The target is an anti-sigma factor antagonist from Geodermatophilaceae.

Target sequence: MLFAVARGAVNGLPVLRVRGELDLSTVPLLAAYVDDALAPGPRSLVIDLTDTAFLDSSGARHLVHTAKRAAEAGTALQVVCPRGNVPVRLIIDLLELQRLVPVVESATLTDGEVGS

Starting nanobody, numbered sequentially along the chain: QVQLVESGGGLVQPGGSLRLSCAASGFDFFYSPMNWVRQPPGKGLEWVSGIVGRSGYKTYADSVEGRFTIIRDNDKKMVYLQMTSLKTEDTAVYYCAKDDEVIMGKHGYVGPFDSEGQGTQVTVSS

Here is the predicted structure of the unmutated complex.
Amino acid sequence: MLFAVARGAVNGLPVLRVRGELDLSTVPLLAAYVDDALAPGPRSLVIDLTDTAFLDSSGARHLVHTAKRAAEAGTALQVVCPRGNVPVRLIIDLLELQRLVPVVESATLTDGEVGS
Amino acid sequence: QVQLVESGGGLVQPGGSLRLSCAASGFDFFYSPMNWVRQPPGKGLEWVSGIVGRSGYKTYADSVEGRFTIIRDNDKKMVYLQMTSLKTEDTAVYYCAKDDEVIMGKHGYVGPFDSEGQGTQVTVSS
């Protein structure tokens, strides 16, 4: 299975789309994209797990690390995991990742625009 | 209009070396991830290597890791593929491709890219 990270934007705000398995061997690619996305100091960042097939404890630890980095940079992080991505949802629930990382079913676009 | 122009292909013996070049224009090259893909005779597109834009993180297919090096030159808006220890299995048309996606994997075929060039032929033969 291929692993890939794609950059995108919604309303000018960075979105990183992750597909494949997010684990110890693949985290470095996502980390590189996160570095690029945070460098200009955006007000928000989305990591989109819609097409992510698997997440293990190493991947989860990296998402926690990213949440800390975003907070220190003043960037509001959202991790998107739709209801339909059952395999990843189960892992998020098992690891109680929502206690440490803002996991949502869909990105909050109107909140970002209204919060001016 | 995105333009990608590959060059540097040719005929080379097994064990030989070759450097492919890709000249890029018409987009924000500095922030754009870039990939090399290839099409062996009678087969589909096969991903070879990718490089993330600003950070420069490099990825390679298992079949080429240790033999090929992807290089970007942001000042000249060029991407290179330095190939060494060439094998007959490396025979293909090589394409430079622009996409917002960088791949990491042991091997695999790829879907459509945003843009790709016309390709440059590499033939590895005795």
């Amino acid at each position: 299975m291929l692993f890939a990270v794609a950059r995108g934007a919604v309303n000018g705000l960075p979105v990183l789309r992750v597909r494949g398995e997010l684990d110890l061997s693949t985290v470095p690619l996502l980390a590189a994209y996160v570095d690029d996305a945070l460098a200009p100091g955006p007000r928000s960042l989305v990591i989109d797990l819609t097409d992510t097939a698997f997440l293990d404890s190493s991947g989860a630890r990296h998402l926690v690390h990213t949440a800390k980095r975003a907070a220190e940079a003043g960037t509001a992080l959202q991790v998107v995991c739709p209801r339909g991505n059952v395999p990843v949802r189960l892992i998020i629930d098992l690891l109680e990742l929502q206690r440490l990382v803002p996991v949502v079913e869909s990105a909050t676009l109107t909140d970002g625009e209204v919060g001016s | 209009q995105v333009q990608l122009v590959e060059s540097g292909g040719g005929l080379v013996q097994p064990g030989g070396s070759l450097r492919l070049s890709c000249a890029a224009s018409g987009f924000d090259f500095f922030y754009s991830p870039m990939n090399w893909v290839r099409q062996p005779p009678g087969k589909g597109l096969e991903w070879v290597s990718g490089i993330v834009g600003r950070s420069g993180y490099k990825t390679y297919a298992d079949s080429v890791e240790g033999r090929f090096t992807i290089i970007r030159d942001n000042d000249k808006k060029m991407v290179y593929l330095q190939m060494t220890s060439l094998k007959t299995e490396d025979t293909a048309v090589y394409y430079c491709a622009k996409d917002d996606e960088v791949i990491m994997g042991k091997h695999g075929y790829v879907g459509p890219f945003d843009s790709e060039g016309q390709g440059t032929q590499v033939t590895v033969s005795s």

All structures and binding outcomes here are computed predictions, and none comes from an experiment.

Problem: Is D100N predicted to leave binding unchanged relative to the template, the best design so far (here the starting nanobody)?

Solution: No, predicted binding goes down. Binder Asp100, in the CDR3 loop, forms a salt bridge and a backbone hydrogen bond with target Arg7. Asparagine is similar in size but uncharged, and the candidate cannot be placed confidently on the target, which suggests that the charge matters. Asp100 stays.

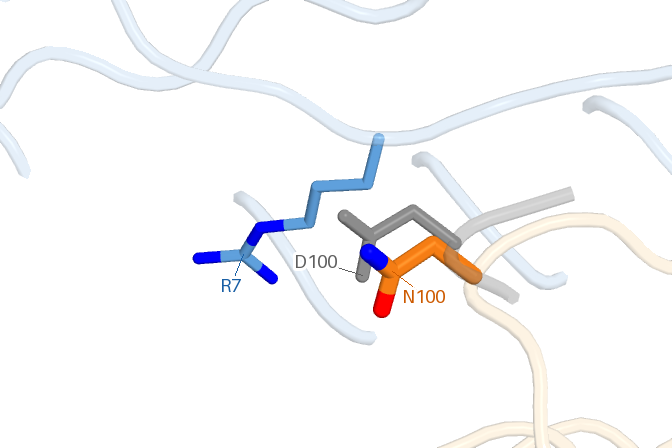
D100N beside target Arg7, with the old side chain in gray, the new one in orange and the target in blue. Only one of the repeated predictions is pictured each time, with dashes for its possible hydrogen bonds; the description keeps to bonds found in a majority of the models.

Problem: Would the H107S candidate be expected to bind better or worse than the template?

Solution: Better, by prediction. His107 in the binder's CDR3 only grazes target Leu2, and the smaller serine makes no lasting contact, so the contacts do not explain the gain. H107S joins the template.

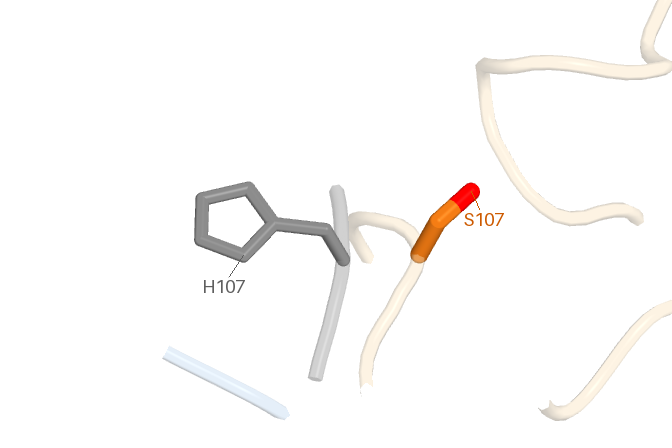
H107S, with no target residue close enough to be drawn.

Problem: Would the P33E candidate lose grip on the target?

Solution: Yes, its modelled grip loosens. Pro33 in the binder's CDR1 rests against target Arg7 and Tyr33, whereas glutamate yields no reliable bound arrangement. A compact, nonpolar ring probably suits this spot better than a flexible acid, even with an arginine nearby. Pro33 is kept.

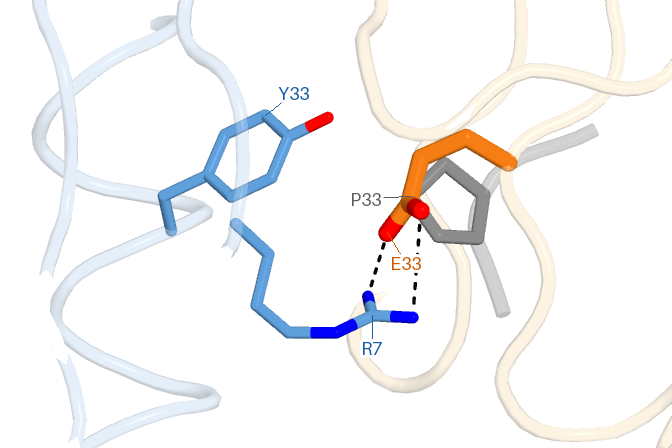
P33E with target Arg7 and Tyr33.

Problem: How should V52Y/D100Y rank against the template in predicted binding?

Solution: Far below it. Val52 in the binder's CDR2 sits against Ala32 and Tyr33 on a target helix, while binder Asp100 pairs with target Arg7. With both replaced by tyrosine, the binding position is uncertain. Crowding at the helix and loss of the salt bridge are both plausible, but their effects cannot be separated. Neither substitution is kept.

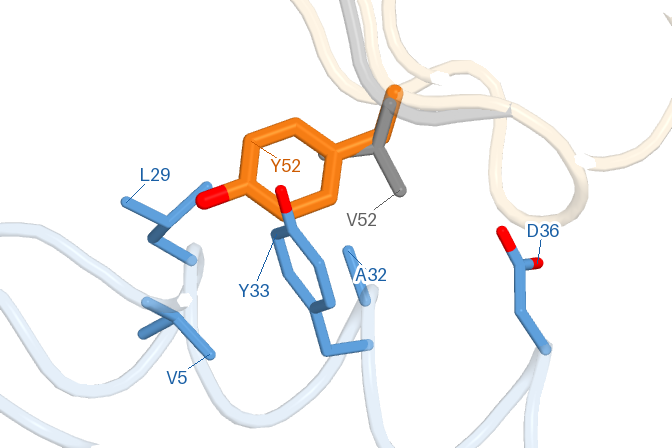
V52Y laid onto the template's pose, with target Val5, Leu29, Ala32, Tyr33 and Asp36.

Problem: True or false: Y57V/D100S would outperform the template in computed binding.

Solution: False, it is predicted to underperform by a wide margin. Binder Tyr57, in CDR2, lies across target Pro28, Leu29 and Ala32. Valine offers less surface to that helix, and serine lacks the charge that binder Asp100 presents to target Arg7. Either could contribute, though the candidate gives no dependable complex to inspect. The template stands.

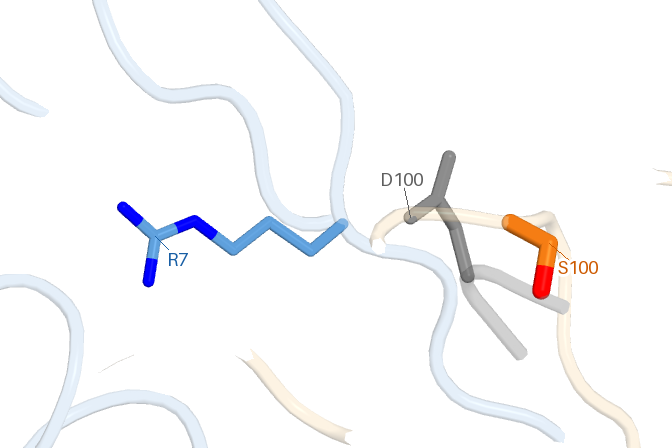
D100S beside target Arg7.

Problem: Does Y31S/V110A leave predicted binding unchanged?

Solution: No, predicted binding goes up. Binder Tyr31, in CDR1, has a backbone hydrogen bond to target Arg7; serine keeps it and adds further hydrogen bonding to that residue. Binder position 110 has no persistent target contact as valine or alanine, and binder Arg54 loses its packing against target Ala39 in this model. The added bonding is a plausible cause, but neither substitution is tested alone. Both enter the template.

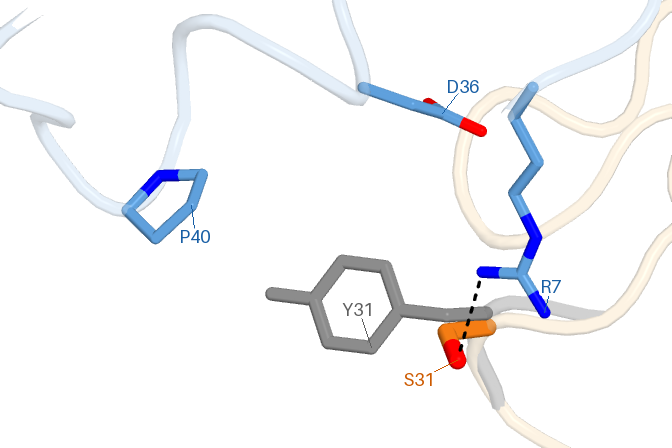
Y31S with target Arg7, Asp36 and Pro40.

Problem: Would the V102Y candidate bind better or worse than the template?

Solution: Far worse, according to the prediction. Binder Val102 pairs its backbone with Val5 on a target strand and nestles against target Leu29 and Tyr33. With tyrosine there is no trustworthy placement, probably because the ring is too large for the space between strand and helix. Val102 remains.

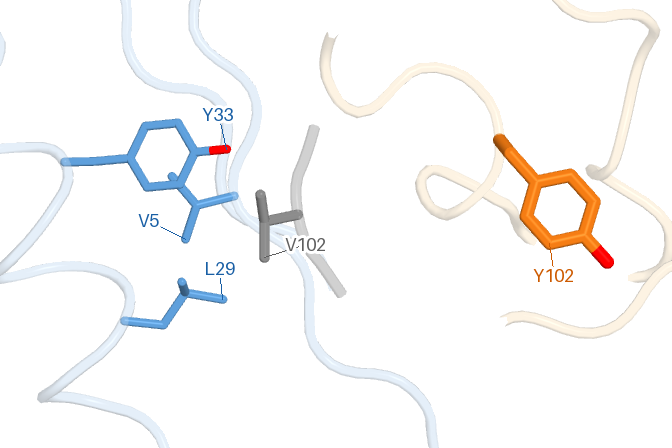
V102Y laid onto the template's pose, with target Val5, Leu29 and Tyr33.

Problem: If the V52R candidate were made, would it be expected to lose grip?

Solution: Yes, its predicted grip loosens greatly. Binder Val52 makes nonpolar contact with target Ala32 and Tyr33, and the arginine candidate finds no convincing fit. Arginine is long and charged, so this position likely needs something compact and hydrophobic, a reading consistent with the earlier candidate containing V52Y. Valine is retained.

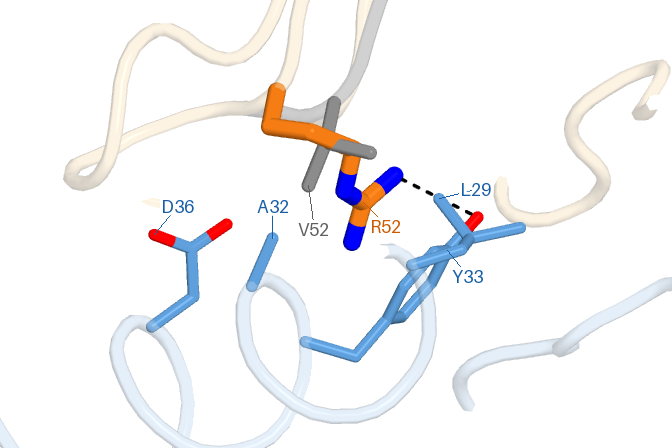
V52R with target Leu29, Ala32, Tyr33 and Asp36.

Problem: Where should I103P rank against the template?

Solution: Far above it in predicted binding. Binder Ile103 leans on target Leu2, while proline only brushes target Leu2, Phe3, Ala4 and Leu29. Such light contacts do not account for the gain. Proline restricts the backbone, so it may hold CDR3 in a shape that helps its neighbours, Val102 and Met104, pair with the target strand. I103P is carried forward.

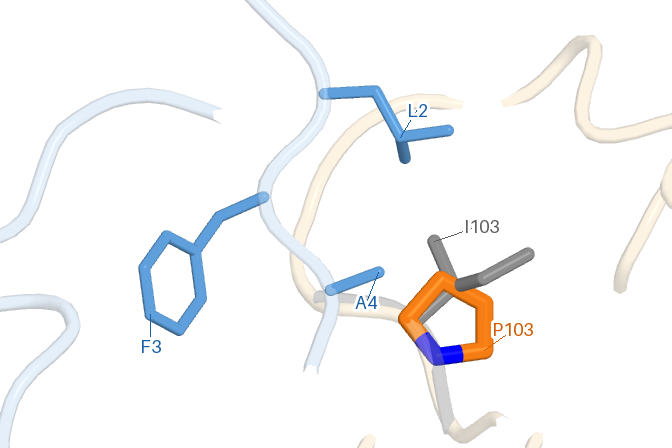
I103P with target Leu2, Phe3 and Ala4.

Problem: True or false: S31Y/M104V would outperform the template.

Solution: False, its computed binding is much weaker. Tyrosine at binder position 31 gains packing against target Pro40 but keeps only the backbone hydrogen bond to target Arg7. Binder Met104 reaches target Phe3, Thr26 and Leu29; the shorter valine preserves the backbone bond to Phe3 but packs against Leu29 alone. Binder Arg54 also stops resting against target Asp36. Both substitutions may contribute, and neither is kept.

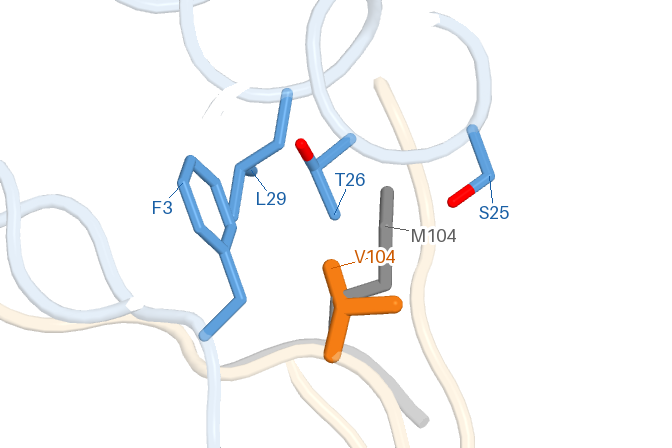
M104V with target Phe3, Ser25, Thr26 and Leu29.

Problem: Does R54F leave binding unchanged?

Solution: Yes, predicted binding is about the same. Arg54 in the binder's CDR2 lies against target Asp36 and Ala39. Phenylalanine gives up that packing but retains the backbone hydrogen bond to Asp36, which suggests that the backbone matters more here than the side chain. The template keeps Arg54.

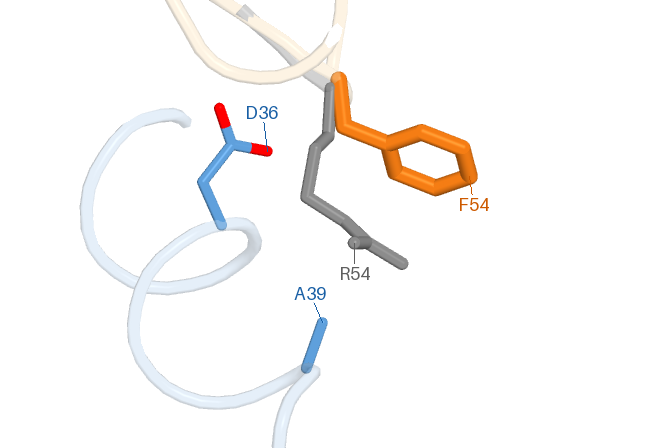
R54F with target Asp36 and Ala39.

Problem: Should the D100W candidate bind better or worse than the template?

Solution: Much worse, as modelled. Binder Asp100 has a salt bridge to target Arg7 and backbone hydrogen bonds to target Arg7 and Tyr33. The bulky, neutral tryptophan loses these and merely skims Tyr33. Binder Asp99 picks up a salt bridge with Arg7, but this apparently cannot replace what Asp100 supplies. The template is unchanged.

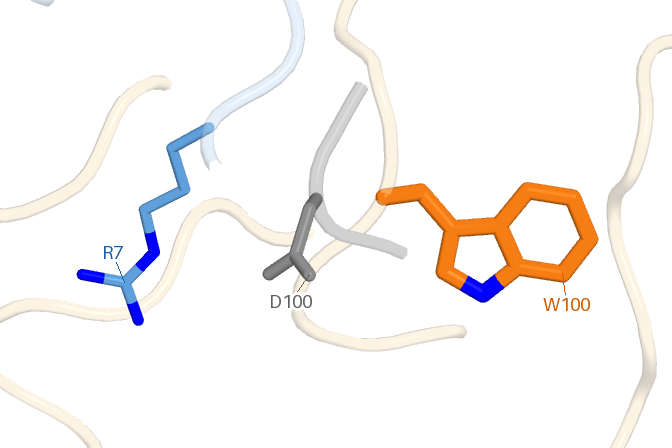
D100W beside target Arg7.

Problem: Would the V102I/M104L candidate lose its hold on the target?

Solution: Yes, its predicted hold weakens sharply. Binder Ile102 still meets target Val5, Leu29 and Tyr33, and binder Leu104 still meets target Phe3, Thr26 and Leu29, with the backbone bonds intact. The contacts therefore leave the drop unexplained. Exact side-chain shape may matter at one position or both. Val102 and Met104 stay.

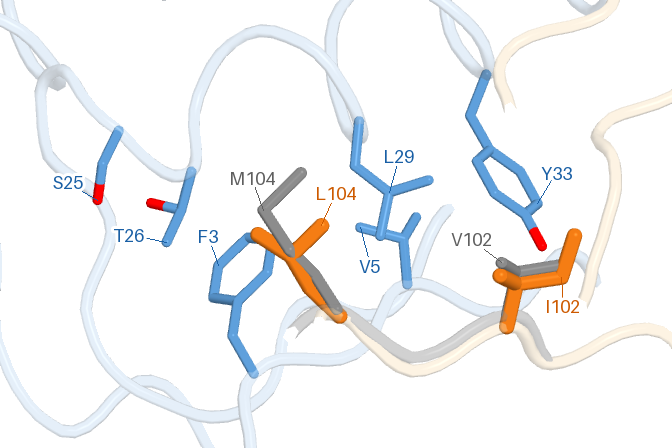
V102I/M104L with target Phe3, Val5, Ser25, Thr26, Leu29 and Tyr33.

Problem: How should K106R rank against the template?

Solution: About level in predicted binding. Binder Lys106, in CDR3, makes glancing contact with target Leu2, and arginine makes similarly faint contact with target Met1. Exchanging positive side chains at the rim of the interface seems to matter little. Lys106 is retained.

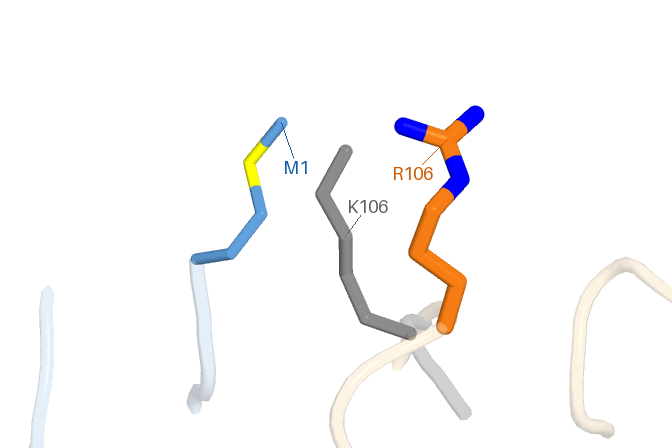
K106R beside target Met1.

Problem: True or false: the Y57I candidate would outperform the template.

Solution: False, it falls far short in computed binding. Binder Tyr57 covers target Pro28, Leu29 and Ala32, whereas isoleucine no longer reaches Pro28. Binder Val102 also loses its packing against target Leu29. The broad aromatic ring probably both covers the helix and supports the packing nearby. Tyr57 stays.

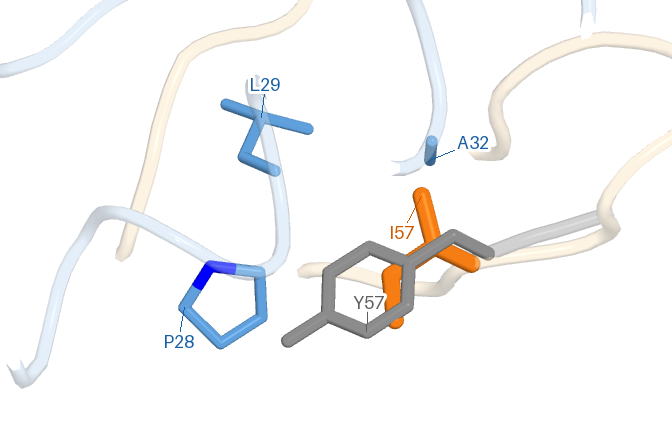
Y57I with target Pro28, Leu29 and Ala32.

Problem: Is S32Y expected to leave binding unchanged?

Solution: No, modelled binding goes down. Binder Ser32, in CDR1, hydrogen bonds to target Arg7, and tyrosine trades that bond for packing against the same residue. A small polar group appears to serve this arginine better than a large ring. Ser32 is kept.

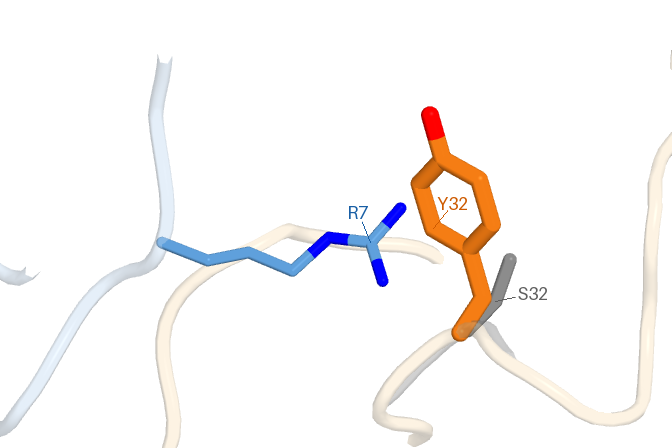
S32Y beside target Arg7.

The best design overall carries Y31S/I103P/H107S/V110A. It is predicted to bind far better than the starting nanobody, and its interface is modelled with confidence.

Final sequence: QVQLVESGGGLVQPGGSLRLSCAASGFDFFSSPMNWVRQPPGKGLEWVSGIVGRSGYKTYADSVEGRFTIIRDNDKKMVYLQMTSLKTEDTAVYYCAKDDEVPMGKSGYAGPFDSEGQGTQVTVSS

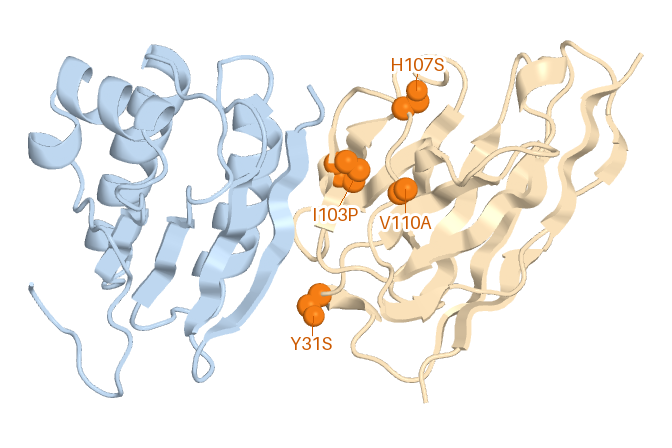
The whole final complex, with the target in pale blue, the binder in pale orange and the side chains that differ from the start as orange spheres.

The predictions favor a binder whose CDR3 runs along the target strand, with Asp100, Val102 and Met104 pairing backbone to backbone with target Arg7, Val5 and Phe3. Binder position 100 prefers a short, negatively charged side chain, while valine at 102 and methionine at 104 supply hydrophobic packing between strand and helix. Proline is strongly favored at 103, perhaps for its rigidity, and serine is favored at 107 without an evident contact. Binder Glu101 forms a salt bridge with target Arg19, though no candidate tests it.

Around target Arg7, the predictions favor small hydrogen-bonding side chains at binder position 32 and probably 31, next to a compact Pro33. Against the target helix, they favor the binder's small, nonpolar Val52 and aromatic Tyr57, with the CDR2 backbone bonding to target Asp36. Binder positions 54 and 106 tolerate the substitutions tried.

The predictions argue against removing the charge at binder position 100, placing bulky residues at 32, 52 or 102, putting glutamate at 33, or replacing the ring at 57 with a branched side chain. Even conservative substitutions at 102 and 104, made together, carry a large predicted cost.